# Nanobody design review: Spo0E like sporulation regulatory protein

The target is the Spo0E like sporulation regulatory protein from Nitrobacteraceae.

Target sequence: MDRNLVLLNRNIARLRRDVRLQSCEIEQLIAADLDCTPAAQRLMRAQADLVLFIERRERLIAPAAHER

Starting nanobody, numbered sequentially rather than by an antibody scheme: EVQLVESGGGLVQPGGSLTLSCAASGFTFSNATMAWYRQAPGKKRELVAGVIHLGVTLYMDSVKGRFTISRDNAKNSVYLQMNSLRAEDTAVYYCAANVVDPSSDFQFYWGQGTLVTVSS

Co-folded model of the target and the binder:
Amino acid sequence: MDRNLVLLNRNIARLRRDVRLQSCEIEQLIAADLDCTPAAQRLMRAQADLVLFIERRERLIAPAAHER
Amino acid sequence: EVQLVESGGGLVQPGGSLTLSCAASGFTFSNATMAWYRQAPGKKRELVAGVIHLGVTLYMDSVKGRFTISRDNAKNSVYLQMNSLRAEDTAVYYCAANVVDPSSDFQFYWGQGTLVTVSS
């Protein structure tokens, strides 16, 4: 298996877990009437990283079909 | 069929203002994190502003105080008000939707992009 693809899949799996954890943190902060701004920032940065890694993986799997 | 249709891009002077709009369809809008990304020539696409499904907003530091993201869940729309525009804001702006599936499938969608050019 391509080592670059293995690393991308590992990073994607980690980022998916991060998105779930950070979503849960936001719900807990809202329930406690606390400031969600730092958690929302972490969530959106994790989502942005995840998008870029998924797009990179898609290019490796099917480069001829990719459009931006 | 998911669609994100952007509008409002164009040529503006430094210091000017522009409002970008994004009409979304084909997914449950109220469950999505909506965001604007931008990509300048020769640079990586970067997050500009986002709003999570609970309404909390976030901005990159370079646009804070100048840009305002908002969403209208009744109209399935997201907006970016851009004020005090600078040459460095020149980029293609993309509306994006990030949806977390209960089956752990992260799904994201892009619009076609709308070009914003801040001249001089």
């Amino acid at each position: 298996m391509d080592r670059n693809l293995v690393l991308l899949n590992r990073n994607i799996a980690r980022l998916r877990r991060d998105v779930r954890l950070q979503s849960c943190e936001i719900e807990q902060l809202i329930a406690a009437d606390l400031d969600c701004t730092p958690a929302a920032q972490r969530l959106m940065r994790a989502q942005a990283d995840l998008v870029l890694f998924i797009e990179r993986r898609e290019r490796l799997i099917a480069p001829a079909a990719h459009e931006r | 069929e998911v669609q994100l249709v952007e509008s409002g891009g164009g040529l503006v002077q430094p210091g000017g203002s522009l409002t970008l709009s994004c009409a979304a369809s084909g997914f449950t809008f109220s469950n999505a994190t909506m965001a604007w990304y931008r990509q300048a020539p020769g640079k990586k696409r970067e997050l500009v502003a986002g709003v999570i499904h609970l309404g909390v907003t976030l901005y990159m530091d370079s646009v804070k105080g100048r840009f305002t993201i908002s969403r209208d869940n009744a109209k399935n729309s997201v907006y970016l008000q851009m004020n005090s525009l600078r040459a460095e804001d020149t980029a293609v702006y993309y509306c994006a939707a990030n949806v977390v599936d209960p089956s752990s499938d992260f799904q994201f969608y892009w619009g076609q992009g709308t070009l914003v050019t801040v001249s001089s």

All structures and changes in binding described here are computed predictions, and none has been confirmed by measurement.

## Round 1: V51I and L58F

Both mutations fall in CDR2, where binder Val51 grazes target Met44 and Leu58 rests against target Gln41 and Met44. Per the model, the pair probably impairs recognition of the target. The variant cannot be placed reliably, so crowding by the larger side chains is only a possible explanation. The starting design remains the current lead.

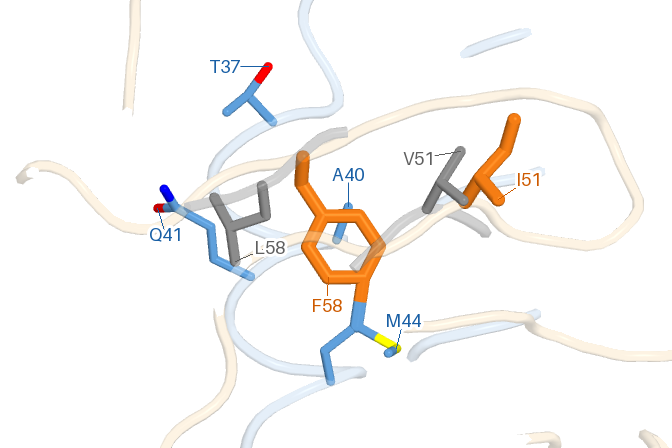
L58F and V51I near target Thr37, Ala40, Gln41 and Met44, with old side chains in gray, new ones in orange and target residues in blue. The close-ups each come from a single predicted structure, whose polar contacts are dashed; the text goes by what most predictions agree on, which may be fewer bonds.

## Round 2: I52L and L58I

Two CDR2 residues are exchanged for their isomers: Ile52, which lies against target Met44, and Leu58, which meets target Gln41 and Met44. The predicted effect on binding is strongly detrimental, and neither mutation is kept. No dependable bound structure emerges. Since size and hydrophobicity hardly change, side-chain branching probably matters at one or both positions.

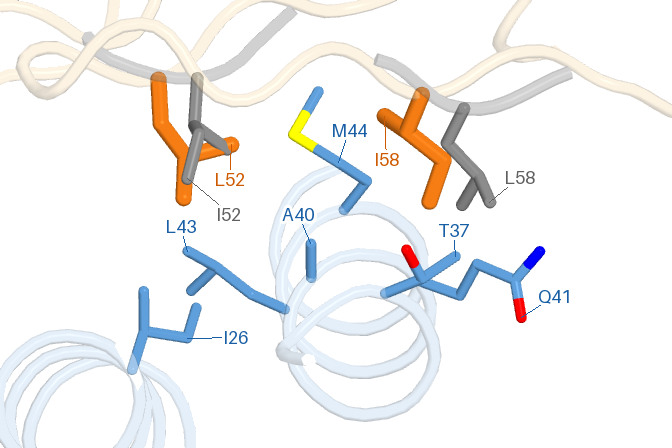
L58I and I52L beside target Ala40, Gln41, Leu43 and Met44.

## Round 3: L58E

Binder Leu58, the neighbor of target Gln41 and Met44, now changes alone, to glutamate. L58E is predicted to be unfavorable for binding, so leucine stays. The new contacts are uncertain, but a carboxylate is costly to remove from water and is likely a poor cover for methionine.

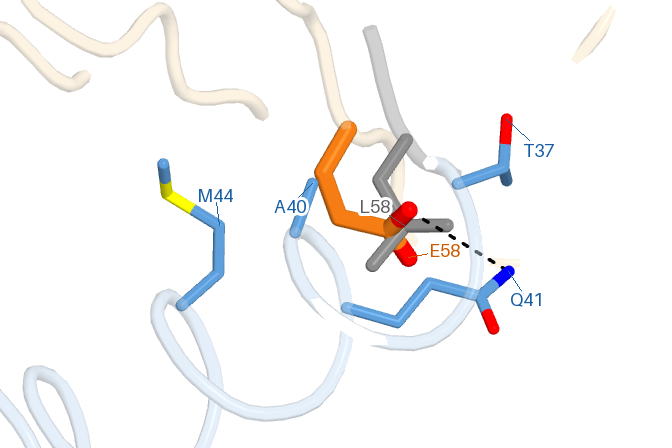
L58E with target Thr37, Ala40, Gln41 and Met44.

## Round 4: T33Y and I52V

Thr33 in CDR1 touches target Met44 and Gln47 and hydrogen-bonds to the latter, while Ile52 in CDR2 also meets Met44. Under these two mutations, modelled binding is worse, and both are dropped. The complex is too uncertain to interpret. Tyrosine may be too bulky, or valine too short to cover the methionine.

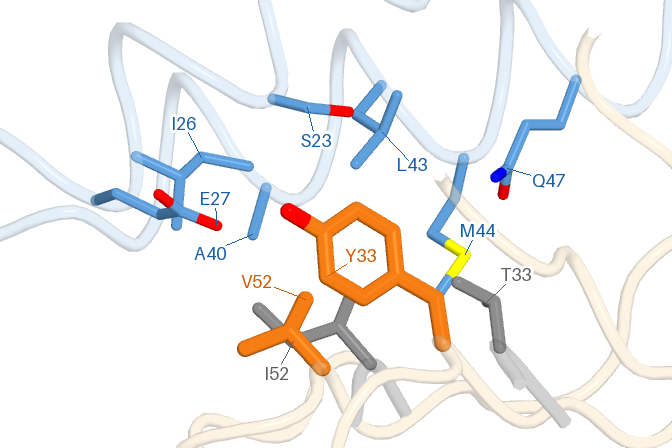
T33Y and I52V among target residues including Leu43, Met44 and Gln47.

## Round 5: L58E and F106V

Glutamate again replaces binder Leu58 at target Gln41 and Met44. Valine replaces CDR3 Phe106, which spans target Gln47, Leu50, Val51 and Ile54. The variant is predicted to bind worse, and the current lead is unchanged. There is no trustworthy pose to inspect, and because L58E is unfavorable alone, the round says little about F106V.

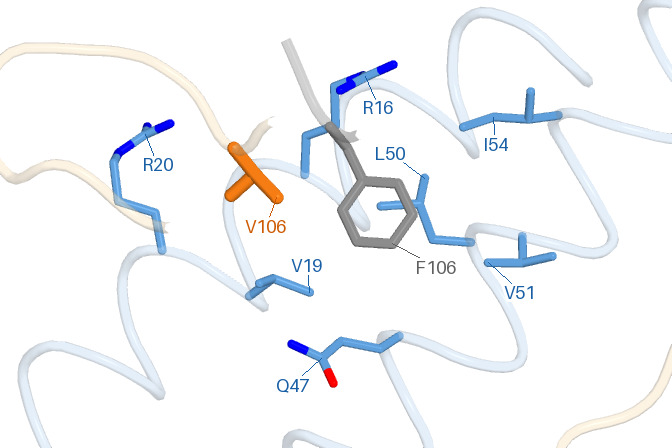
F106V with target residues including Gln47, Leu50, Val51 and Ile54.

## Round 6: S104G

Ser104 in CDR3 makes only glancing contact with target Arg20. Per the model, S104G probably enhances recognition of the target, and the variant becomes the current lead. Gly104 has no persistent partner, so contacts do not explain the gain. Glycine allows backbone angles that serine disfavors, which might let the loop settle more comfortably.

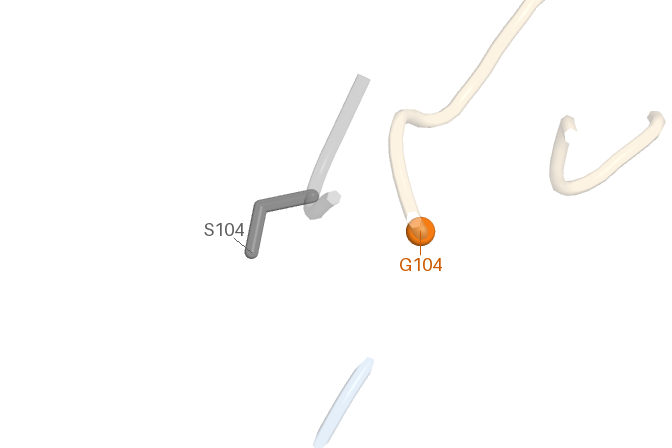
S104G, with the old binder laid onto the new pose and no target residue close enough to draw.

## Round 7: L54A and F108M

Leu54 in CDR2 leans on target Ile30, and Phe108 in CDR3 covers target Val51 and Ile54. The computed effect of the pair on binding is favorable, and both mutations are carried forward.

Ala54 only brushes target Ile30, and Met108 only brushes target Val51. Framework Tyr37 gains contact with that valine as binder Phe106 leaves it, and binder Thr33 loses its hydrogen bond to target Gln47. Trimming bulky side chains may let the nanobody seat differently, although neither mutation can be credited separately.

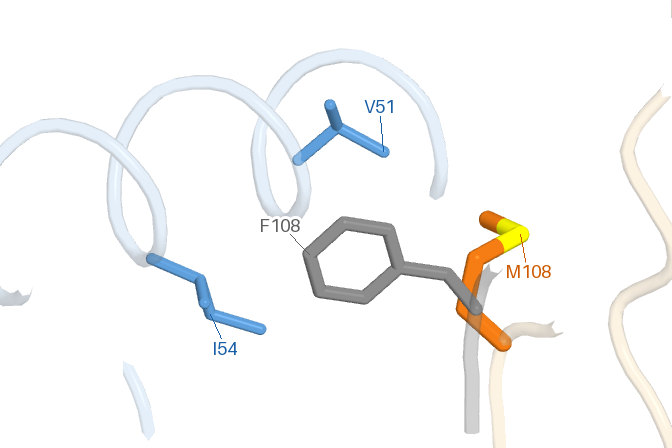
F108M next to target Val51 and Ile54.

## Round 8: D105L

Asp105 in CDR3 lies just within reach of target Arg16. D105L is predicted to be neutral for binding and is not adopted. Leu105 finds no lasting contact, and the backbone hydrogen bond that binder Phe106 makes to target Arg16 in the current lead disappears. Neither that bond nor the charge at position 105 seems essential here.

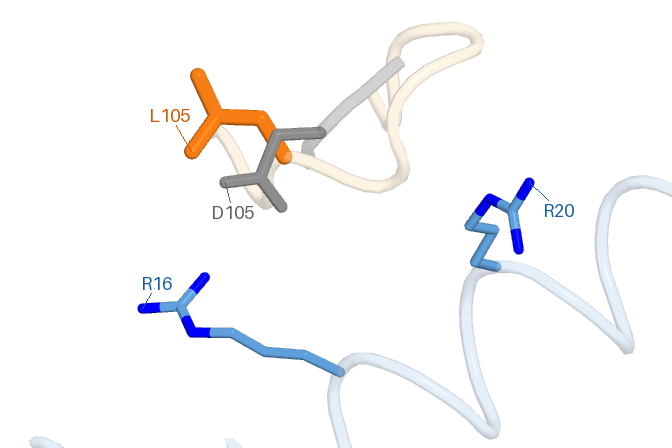
D105L near target Arg16 and Arg20.

## Round 9: G50A

This mutation adds a methyl group to CDR2 Gly50, which lightly touches target Met44. Under G50A, predicted binding is far worse, so glycine stays. Ala50 presses against Met44, but framework Tyr37 loses its contact with target Ala48. The methionine probably needs the space that glycine leaves, and filling it may push neighboring surfaces apart. An added contact can therefore come at a net cost.

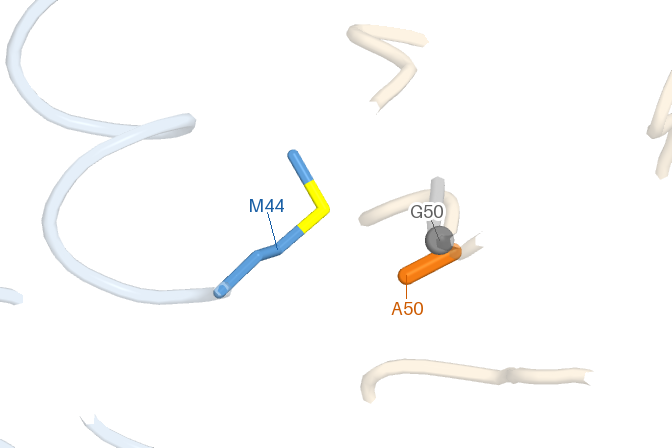
G50A beside target Met44.

## Round 10: V56D and F106V

Val56 in CDR2 sits on target Thr37 and Ala40. Phe106 in CDR3 rests on target Val19, with its backbone bonded to target Arg16. The double variant is expected to bind far worse and is set aside.

Val106 preserves both interactions. Asp56 retains its packing and adds a hydrogen bond to Thr37, but brings a negative charge close to target Asp35. That repulsion is the likelier cause, although the mutations are not separated.

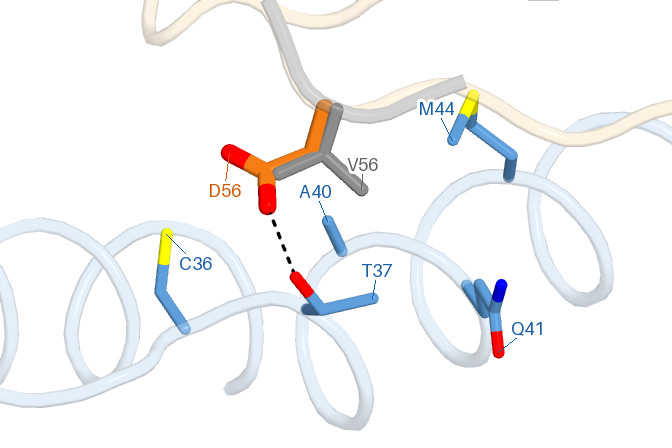
V56D with target Cys36, Thr37, Ala40, Gln41 and Met44.

## Round 11: G50H and G104D

Two binder glycines gain side chains. Gly50 skims target Met44, and Gly104 has at most a fleeting contact with target Arg20. Per the model, the pair probably impairs recognition severely, and both glycines are retained. No reliable placement results. If alanine already crowds position 50, histidine plausibly does too, and Asp104 may also restrict CDR3.

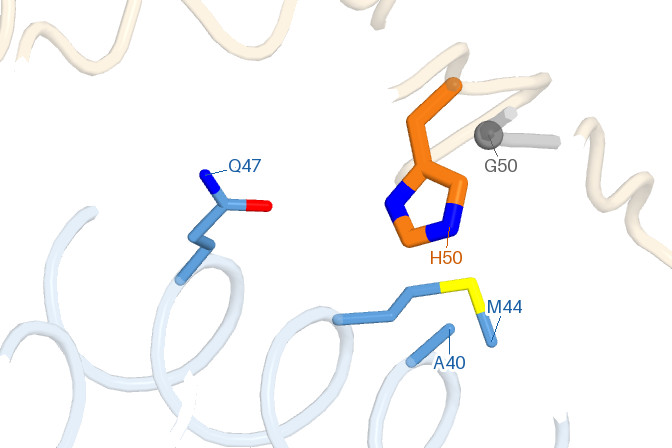
G50H near target Ala40, Met44 and Gln47.

## Round 12: L58Y

In the current lead, binder Leu58 nestles among target Gln41, Met44 and Arg45. The modelled effect of L58Y on binding is detrimental, and leucine is kept. Tyr58 stays on Met44 and hydrogen-bonds to target Arg45, while framework Leu47 also reaches Met44. However, the ring loses the packing against Gln41 and Arg45, which suggests that leucine's fit is worth more than the new polar bond.

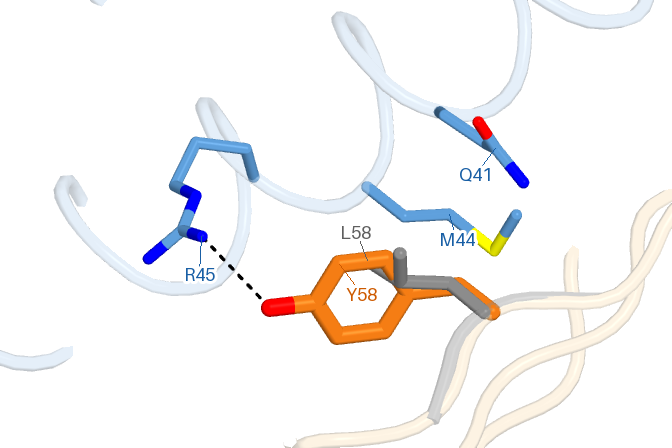
L58Y against target Gln41, Met44 and Arg45.

## Round 13: N98F

Asn98, near the start of CDR3, lies against target Gln47. N98F is computed to be neutral for binding, and the current lead stands. Phe98 keeps that contact and extends to target Val51. There appears to be room for a ring, but the contacts do not reveal why the extra packing brings no benefit.

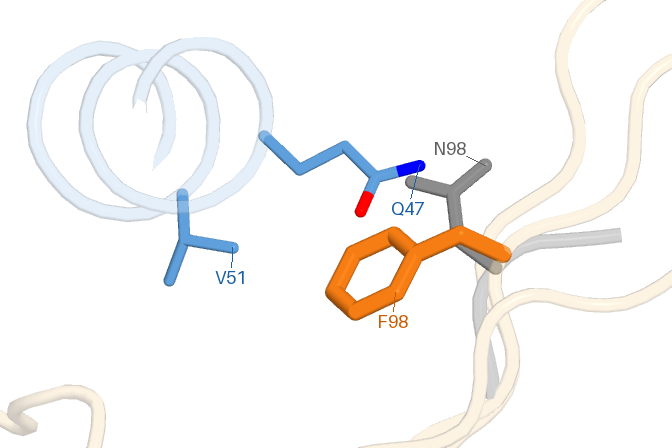
N98F with target Gln47 and Val51.

## Round 14: A54L and D105E

Binder Ala54, in light contact with target Ile30, reverts to leucine, and binder Asp105, at the edge of target Arg16, lengthens to glutamate. Under this pair, predicted binding is worse, and neither is kept.

Leu54 regains full contact with Ile30, and Glu105 forms a salt bridge with target Arg20. Both look helpful, so the contacts leave the result unexplained. A preference for a small residue at position 54 would fit round 7 too, but that position never changes alone.

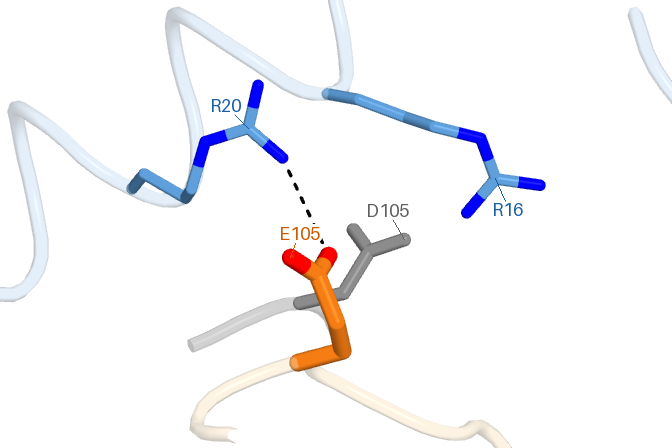
D105E near target Arg16 and Arg20.

## Round 15: P102G and F106D

Both mutations are in CDR3. Pro102 has no stable contact with the target, while Phe106 touches target Val19 and bonds through its backbone to target Arg16. The variant is predicted to bind better and becomes the current lead.

Gly102 also lacks a stable contact. Asp106 stays against Val19 and hydrogen-bonds to target Gln47 in place of the Arg16 bond, and binder Met108 settles onto target Val51. The gain may reflect the new bond, a more flexible loop, or both.

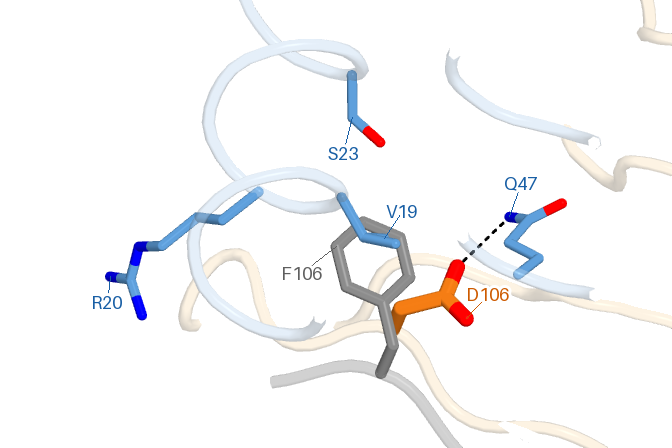
F106D among target Val19, Arg20, Ser23 and Gln47.

## Round 16: V56Y

Tyrosine replaces CDR2 Val56, which fits against target Thr37 and Ala40. Per the model, V56Y probably causes a large loss of recognition, so valine stays. The variant has no credible pose of its own. A large ring likely cannot fit where the binder runs so close to the target helix.

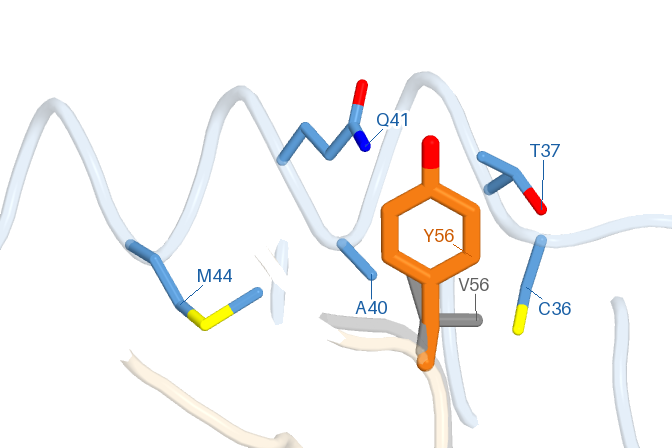
V56Y, with the variant laid onto the earlier design's pose, near target Cys36, Thr37, Ala40, Gln41 and Met44.

## Round 17: T33N and D106L

Thr33 in CDR1 contacts target Met44, and Asp106 in CDR3 touches target Val19 and hydrogen-bonds to target Gln47. The predicted effect of the pair on binding is detrimental, and neither is adopted.

Asn33 leaves Met44 and merely grazes target Leu43. Leu106 keeps Val19 but loses the hydrogen bond, and binder Met108 shifts from target Val51 to Gln47. Any of these losses could account for the decline.

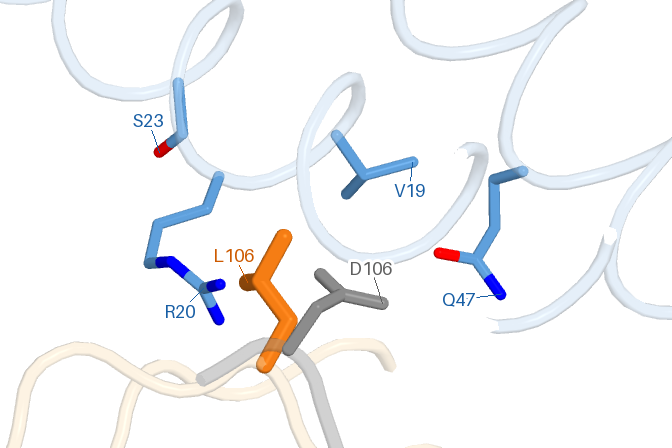
D106L with target Val19, Arg20, Ser23 and Gln47.

## The best design

The round 15 variant ranks highest and is predicted to bind far better than the starting design. It carries L54A, P102G, S104G, F106D and F108M, and its interface is modelled with confidence.

Final sequence: EVQLVESGGGLVQPGGSLTLSCAASGFTFSNATMAWYRQAPGKKRELVAGVIHAGVTLYMDSVKGRFTISRDNAKNSVYLQMNSLRAEDTAVYYCAANVVDGSGDDQMYWGQGTLVTVSS

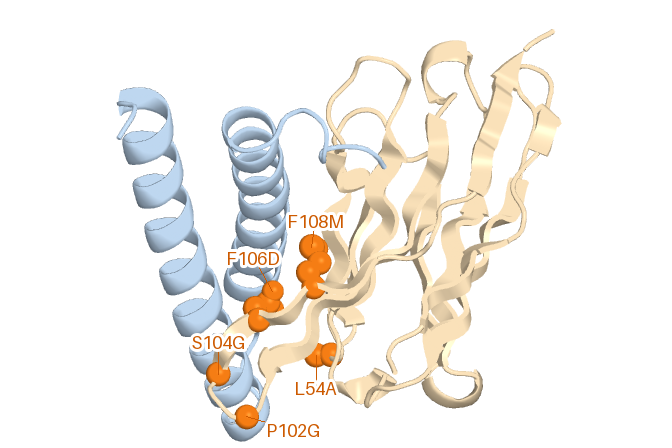
The whole final complex, with the target in pale blue, the binder in pale orange and side chains that differ from the start as orange spheres.

## What this target wants from a binder

The predictions favor a close, largely aliphatic fit around target Met44, supplied by binder Thr33, Ile52 and Leu58, with Gly50 leaving room. Binder Val56 extends this surface to target Thr37 and Ala40. The clearest preferences, each supported by a single mutation, are glycine at 50, compact valine at 56 and leucine at 58. Thr33 and Ile52 are tested only in pairs.

Farther along the helix, the model covers target Ala48 with binder Tyr37 and Leu47, and target Val51 with binder Tyr37, Met108 and Trp110. Polar contacts surround this core: binder Arg45 pairs with target Glu55, binder His53 with target Glu27, and the backbone of binder Thr57 with target Gln41. These three are untested, as is binder Lys44, which sits near the like charges of target Arg56 and Arg59.

In CDR3, the predictions favor glycine at 104, and glycine at 102 together with an aspartate at 106 that reaches target Gln47. Ala54 and Met108 are likewise favored as a pair. Position 98 tolerates phenylalanine, and position 105 tolerates leucine in an earlier lead, although the final Asp105 forms a salt bridge with target Arg20.

The predictions disfavor a side chain at binder position 50, tyrosine at 56 or 58, glutamate at 58, the joint isomer swap at 52 and 58, and probably a negative charge near target Asp35. Around target Met44, they favor preserving the fit over adding a contact.